# Fitting a nanobody to a reverse transcriptase RNase H-like domain

A tyrosine sits on one strand of the target, a reverse transcriptase RNase H-like domain-containing protein from Bilateria, offering both an aromatic ring and a hydroxyl group. It shares the binding site with several tryptophans and charged residues.

Target sequence: MLAHPSHTAPIAITTDASDYAVGAVYEQWVGGAWQPLAFFSRQLSPSERKYSTFDRELLGLWLAIRHFRFLLEGREFTAYVDHKPLTFAMSKAAEPWSARQQRQFSFISEFTDARGW

Starting nanobody (VHH): QVQLQESGGGLVQAGGSLRLSCAASERTDSFSEMGWFRQGPGKEREFAAAINWNGRIIYYADSVKGRFTISRDNDKNTVYLQMNSLKPDDTAVYYCAASRTQPPFGLSRPPYVDYWGQGTQVTVSS

Computed backbone of the complex, before any changes:
């Protein structure tokens, strides 16, 4: 039987960013395992390709949450990002973030207590 | 050094209930996930249940879903496994486990388990 989306199953998102694109996988715990149910990818614009690795990973997470928003609405989830500097940055209170970074962090924080990055 | 100590195991009749406790040497919300594995006679160790650091993501192996409930008390640095409607097939050594890695990698994938308890025996008689 093919896995079906569940309104009650636990949710996890994995994101990744490269020099040219960002990608994400939406998963639910179904049938005794984490099951990938939806995918997202997007090529970076020329200006976005000039972002640092940190900023590309932040963009990727932000875009993934936006893309999956209706699946995530009202649901608890975790997000896995294999980028230690971004994980560490989310725990810092007083950093001189740019306006874009502040907007992106603020949006992400509305959806998750993302300590578990 | 992180230490996990299980308690509450024992002998119980089929249909009965038992609650396991796992005391951690540091705050339970300092791990991304904590949970339980079990190993029955002649079987491989298998995942049973997990709860994440804020208690909002909880998941179970299909074999125990609906009968077992994982919970956490941060004030006591303890994770619990409430086991109801026990069956002889639930006979196993139950291990507390913790990981600093979160789903979908954490406890559901044993190589990502960072800390193991010593185990507590649960025996369900017919």
């Amino acid at each position: 039987m093919l896995a079906h989306p569940s309104h009650t199953a636990p949710i996890a998102i994995t994101t990744d960013a490269s020099d040219y694109a960002v990608g994400a996988v939406y998963e639910q715990w179904v049938g005794g395992a984490w099951q990938p149910l939806a995918f997202f990818s997007r090529q970076l614009s020329p200006s976005e390709r000039k972002y640092s690795t940190f900023d590309r990973e932040l963009l990727g997470l932000w875009l993934a949450i936006r893309h999956f928003r209706f699946l995530l609405e009202g649901r608890e989830f975790t997000a896995y990002v294999d980028h230690k500097p971004l994980t560490f940055a989310m725990s810092k209170a007083a950093e001189p973030w740019s306006a874009r970074q502040q907007r992106q962090f603020s949006f992400i924080s509305e959806f998750t207590d993302a300590r578990g990055w | 050094q992180v230490q996990l100590q299980e308690s509450g195991g024992g002998l119980v009749q089929a249909g009965g209930s038992l609650r396991l406790s796992c005391a951690a040497s540091e705050r339970t919300d300092s791990f991304s996930e904590m949970g339980w594995f079990r190993q029955g006679p002649g079987k491989e160790r298998e995942f049973a249940a997990a709860i994440n650091w804020n208690g909002r993501i909880i998941y179970y192996a299909d074999s125990v879903k609906g009968r077992f409930t994982i919970s956490r008390d941060n004030d006591k640095n303890t994770v619990y496994l409430q086991m109801n409607s026990l069956k002889p097939d639930d006979t196993a050594v139950y291990y507390c486990a913790a990981s600093r890695t979160q789903p979908p990698f954490g406890l559901s994938r044993p190589p990502y388990v960072d800390y193991w308890g010593q185990g507590t025996q649960v025996t369900v008689s017919s």

That tyrosine is the target's Y80. Residues are numbered sequentially along each chain, not by an antibody scheme. All structures here are modelled, and every statement about binding is a prediction drawn from them, not a measurement. Each round changes the incumbent, the best design so far, and is compared with it.

## CDR1 and the target's helical arginine

Q: In round 1, what does D29Y in the binder's CDR1 do?

A: It is predicted to weaken binding greatly. Binder D29 makes a backbone hydrogen bond to target R115, whereas the tyrosine variant cannot be placed reliably. A small, acidic side chain probably suits the neighbourhood of an arginine better than a large, neutral ring. The starting design remains the incumbent.

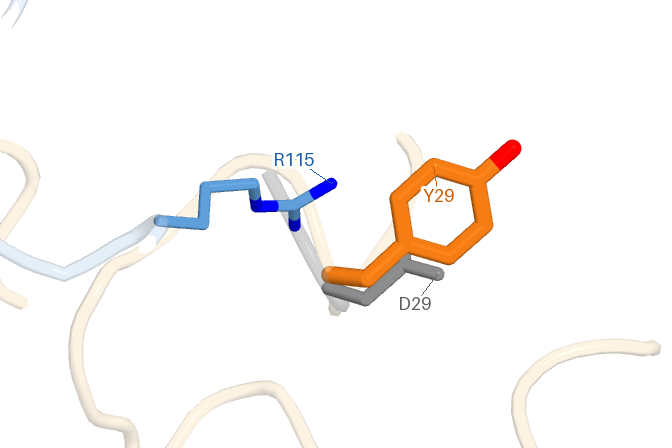
D29Y is overlaid on the earlier pose near target R115, with the old side chain in gray, the new one in orange and the target in blue. Dashes in these pictures mark polar contacts in a single prediction; the text counts only contacts that most of the models share.

## CDR3 and the strand bearing Y80

Q: Round 2 combines Q102L, R109N and Y112S in CDR3. How do they fare?

A: Together they are predicted to weaken binding, and they are dropped. Binder Q102 hydrogen-bonds to the backbone of target G116 and rests against G116 and W117, while binder R109 and Y112 have no lasting contacts. The variant has no dependable pose, and no single change can be blamed.

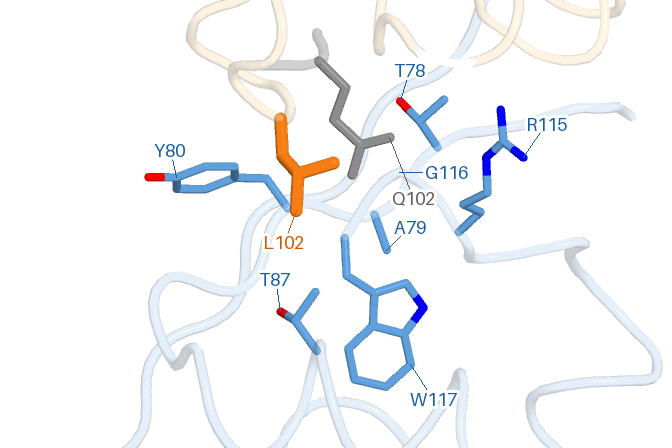
Q102L is superimposed on the earlier pose, near target Y80, G116 and W117.

Q: What happens in round 3, when Y112S is paired with F105G?

A: The pair is predicted to strengthen binding and becomes part of the incumbent. Binder F105 lies against target Y80, but the glycine only grazes Y80 and W34. Position 112 has no stable contact before or after.

Elsewhere, binder E33 and Y59 gain hydrogen bonds to Y80, and E33 also packs against it. Binder P103 leaves target W34, and binder P104 leaves target A12 and E27. Removing the phenyl ring may let polar partners reach Y80, although the two changes share the credit.

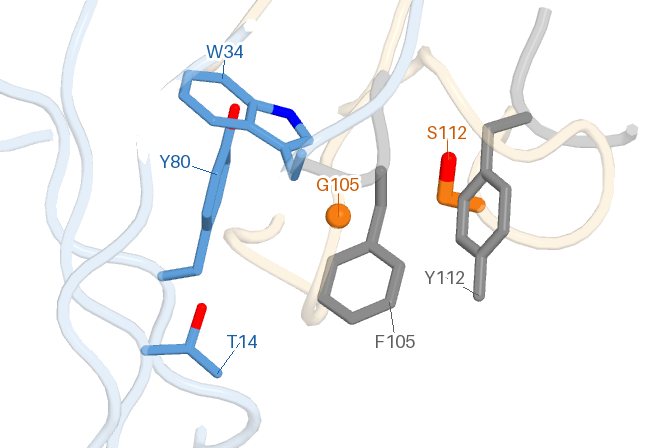
F105G and Y112S are shown with target T14, W34 and Y80.

Q: Round 4 puts a ring back with G105Y. What follows?

A: Binding is predicted to weaken sharply, so the glycine stays. Its light touch on target W34 and Y80 gives way to a complex with no clear arrangement. A tyrosine might crowd the new partners of Y80, though the starting design accommodates phenylalanine here, so bulk may not be the whole story.

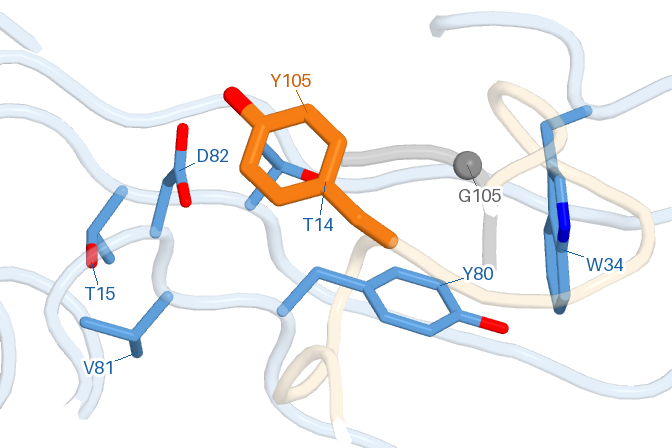
G105Y is laid onto the earlier pose among target T14, W34, Y80 and D82.

Q: How does CDR3 respond to Q102G with G106L in round 5?

A: The prediction is much weaker binding, and neither change is kept. In the current incumbent, binder Q102 hydrogen-bonds to the backbone of target A79, pairs backbone to backbone with V81, and lies against Y80, V81 and W117. Binder G106 just brushes Y80. The variant yields no trustworthy pose, and this round alone cannot separate the lost side chain from the added one.

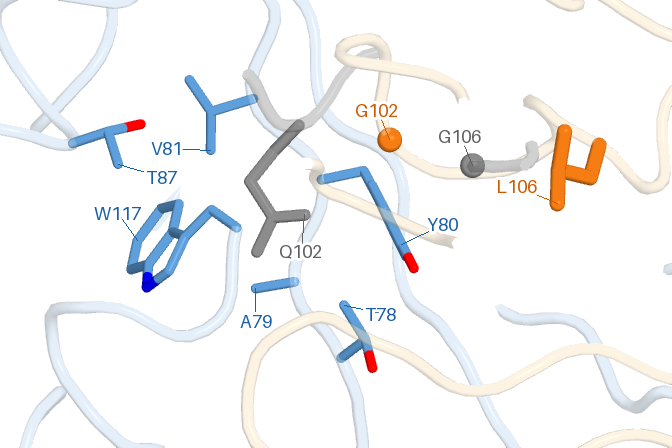
Q102G and G106L appear with target A79, Y80, V81 and W117.

Q: And Q102G alone, in round 6?

A: It is predicted to weaken binding, though less than the pair does, and is set aside. The glycine keeps only a faint contact with target Y80, losing the hydrogen bonds to A79 and V81 and the packing with W117. Binder N54 also parts from target D113, and binder P104 from target D82, while binder W53 gains a hydrogen bond to the backbone of target R115. A substantial side chain at 102 probably helps hold the loop against the strand.

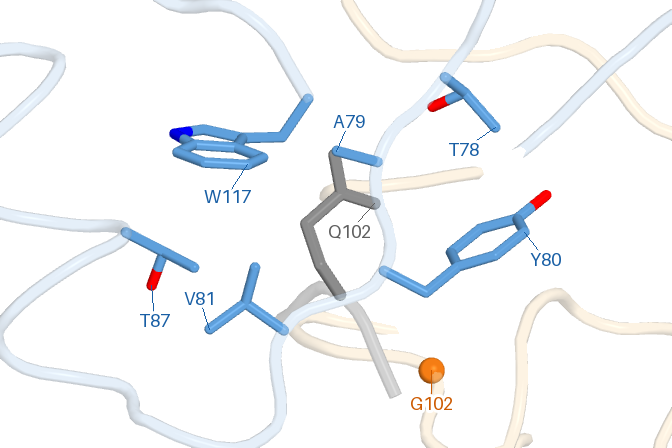
Q102G is shown beside target A79, Y80, V81 and W117.

## Across the CDRs, from D113 and R115 to Y80

Q: Round 7 changes all three CDRs, with D29N, N54D and P103N. What is the result?

A: The trio is predicted to weaken binding severely and is discarded. In the incumbent, binder D29 forms a salt bridge with target R115, binder N54 hydrogen-bonds to target D113, and binder P103 skims target Y80 and V81.

With no reliable pose for the variant, chemistry offers only candidates. D29N removes a complementary charge, N54D places an acid near another acid, and P103N loosens a loop that proline stiffens.

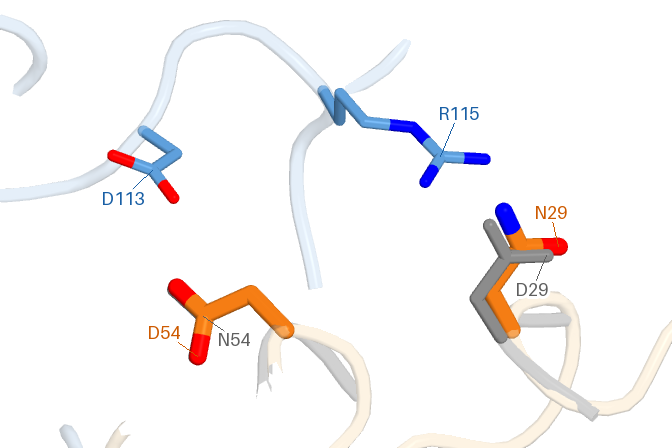
N54D and D29N are overlaid on the earlier pose with target D113 and R115.

Q: What does G106L do by itself in round 8?

A: Far weaker binding is predicted, and the incumbent stands. Binder G106 hardly meets target Y80, yet the leucine variant finds no convincing placement. CDR3 may need the compactness or backbone freedom of glycine here, which could also account for much of the loss in round 5.

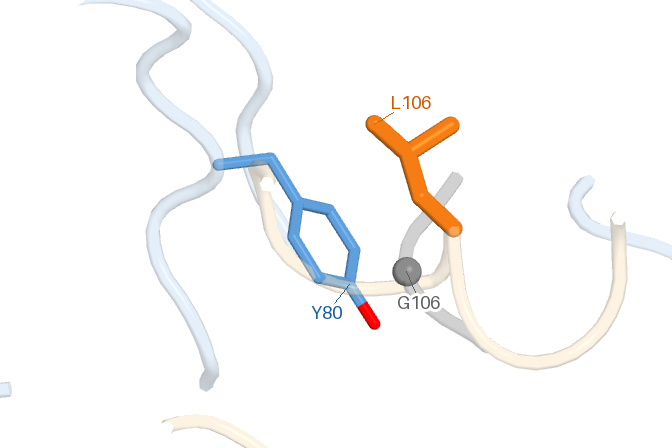
G106L is superimposed on the earlier pose next to target Y80.

Q: Round 9 makes P111G, further along CDR3. Which way does it go?

A: This change is predicted to strengthen binding and is carried forward. Neither proline nor glycine holds a contact with the target. Elsewhere, binder Q102 gains a hydrogen bond to target T78, while binder N54 loses its bond to target D113. Added flexibility may let the loop settle differently, but these contacts do not clearly explain the gain.

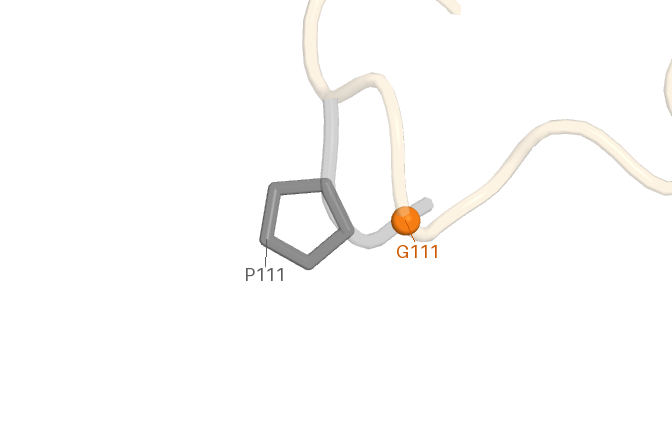
P111G is shown with no target residue near enough to draw.

## CDR2 and the base of CDR3

Q: In round 10, what comes of I57Y in CDR2?

A: It is predicted to weaken binding markedly, so the isoleucine is retained. Binder I57 nestles against target E76, F77 and T78, and the pose becomes uncertain with tyrosine. A compact, branched hydrocarbon likely fits this stretch better than a long ring with a polar tip.

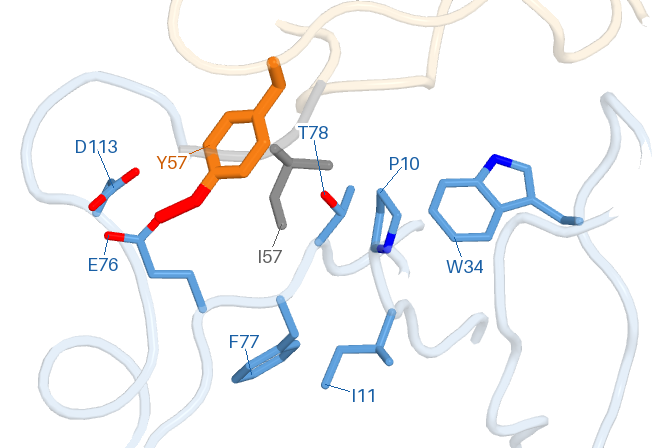
I57Y appears with target residues including E76, F77 and T78.

Q: Round 11 trades one aromatic for another with Y59W. How does it compare?

A: The swap is predicted to weaken binding greatly and is rejected. Both side chains pack against target W29 and W34, but only tyrosine hydrogen-bonds to target Y80. The bond from binder Q102 to target T78 also disappears. Since the packing survives, the tyrosine hydroxyl seems to matter, though the larger ring could also disturb its neighbours.

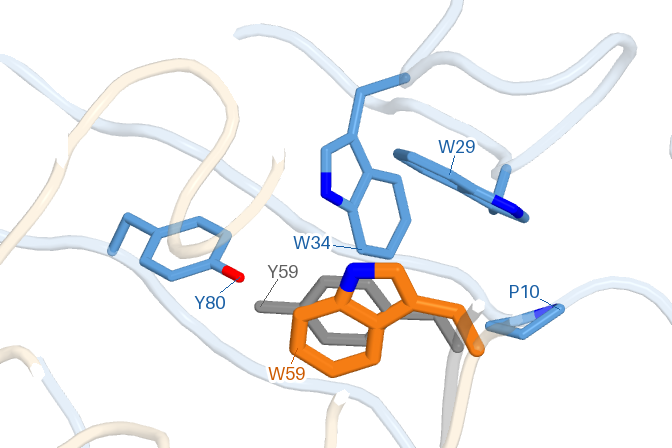
Y59W is shown with target P10, W29, W34 and Y80.

Q: What about D114I, at the base of the binder's CDR3, in round 12?

A: Binding is predicted to weaken substantially, and D114 stays. Neither residue steadily touches the target, yet the pose shifts. Binder R109 gains a salt bridge with target E27 and packs against target W34. Meanwhile, binder Y59 and Q102 lose their hydrogen bonds to target Y80 and T78, and binder T101 comes away from target K84. The aspartate may support the shape of the loop, and the new salt bridge apparently does not offset the losses.

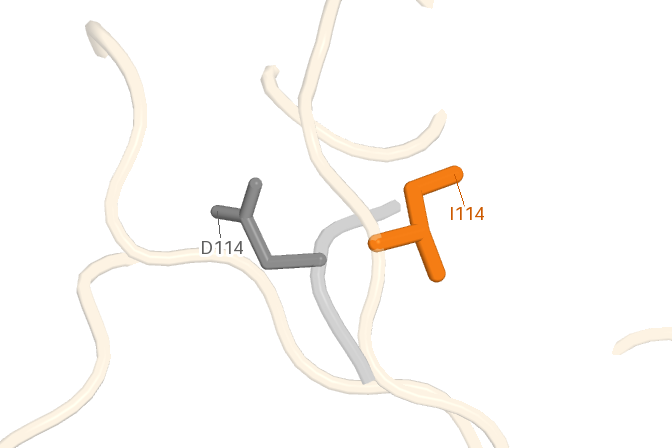
D114I is shown with the old binder laid onto the new pose and no target residue close enough to draw.

## Where CDR2 and CDR3 meet the target's strands

Q: Round 13 joins Y59F in CDR2 to G105Q in CDR3. What is their effect?

A: They are predicted to weaken binding considerably, leaving the incumbent unchanged. Phenylalanine lacks the hydroxyl with which binder Y59 can bond to target Y80, and glutamine adds bulk where binder G105 lightly meets target W34 and Y80. Either explanation agrees with earlier rounds, but the variant has no settled pose and the changes are not separated.

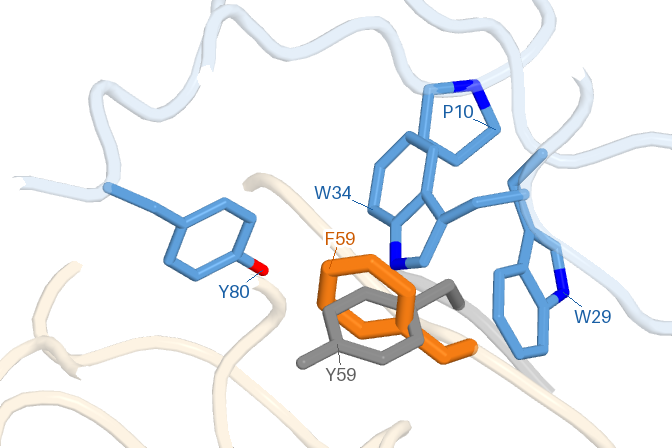
Y59F appears among target P10, W29, W34 and Y80.

Q: How do W53D, Y59W and P104Y perform together in round 14?

A: A large loss of binding is predicted, and none is adopted. Binder W53 lies against target D113 and R115, and binder P104 against target T14 and D82, while binder Y59 engages target W29, W34 and Y80. The variant cannot be positioned with confidence. Losing a broad ring and a rigid proline could hurt, but Y59W is costly even alone, so their roles remain unresolved.

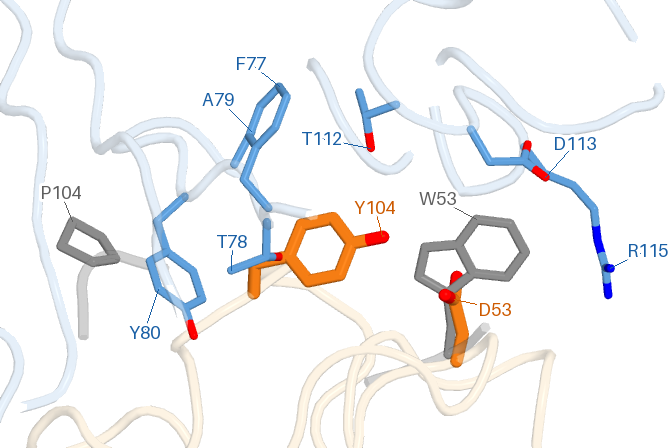
P104Y and W53D are overlaid on the earlier pose, with target residues including Y80, D113 and R115.

Q: Round 15 brings S99N, R100A and Q102L to CDR3. What happens?

A: The combination is predicted to strengthen binding and makes a new incumbent. Binder positions 99 and 100 have no persistent target contact in either form. L102 gives up glutamine's hydrogen bonds to target T78 and A79, but keeps the backbone pairing with V81 and packs against both Y80 and W117. Binder D29 also gains a backbone hydrogen bond to target R115.

Leucine plausibly suits these aromatic neighbours. However, Q102L also appears in the losing combination of round 2, so any benefit may depend on context, and it cannot take the credit alone.

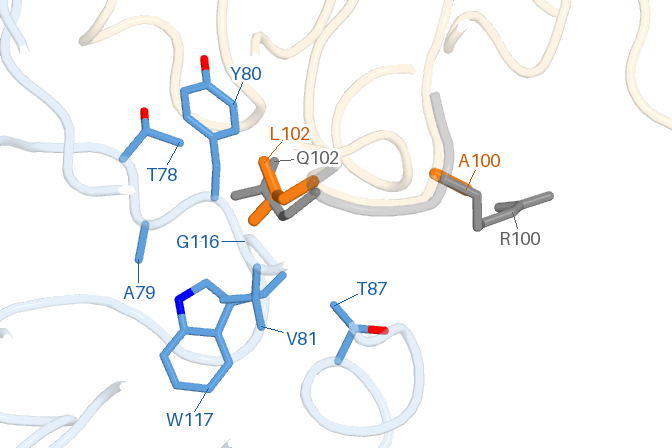
Q102L and R100A are shown with target residues including Y80, V81 and W117.

## The whole interface

The best design overall comes from round 15 and carries S99N, R100A, Q102L, F105G, P111G and Y112S. It is predicted to bind far more strongly than the starting nanobody, and its interface is modelled with moderate confidence.

Final sequence: QVQLQESGGGLVQAGGSLRLSCAASERTDSFSEMGWFRQGPGKEREFAAAINWNGRIIYYADSVKGRFTISRDNDKNTVYLQMNSLKPDDTAVYYCAANATLPPGGLSRPGSVDYWGQGTQVTVSS

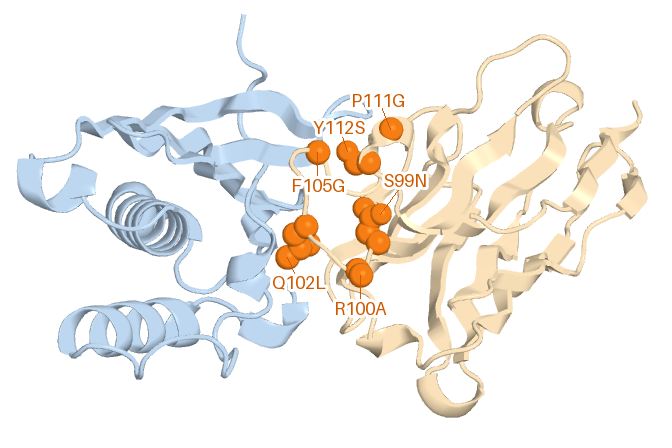
The final complex shows the target in pale blue and the binder in pale orange, with side chains that differ from the start as orange spheres.

The predictions favor surrounding target Y80 with hydrogen-bonding partners, here binder E33 and Y59. Tyrosine at 59 also packs against target W29 and W34, with binder F47, Y60 and S108 adding contacts to W29. In CDR3, they favor glycine at 105, 106 and 111. Position 102 does best with a side chain that packs while its backbone pairs with target V81, either glutamine or, alongside N99 and A100, leucine.

Elsewhere, the models favor an acid at binder 29 facing target R115, and a compact hydrophobic residue at binder 57 against target E76 and F77. The final design also keeps binder W53 against target D113 and R115, binder R56 in a salt bridge with target E76, and binder P104 against target T14 and D82, though none is tested alone.

The predictions argue against tyrosine at binder 29, 57 or 105, tryptophan at 59, glycine at 102 and leucine at 106. They also disfavor isoleucine in place of binder D114, even though that position has no steady hold on the target.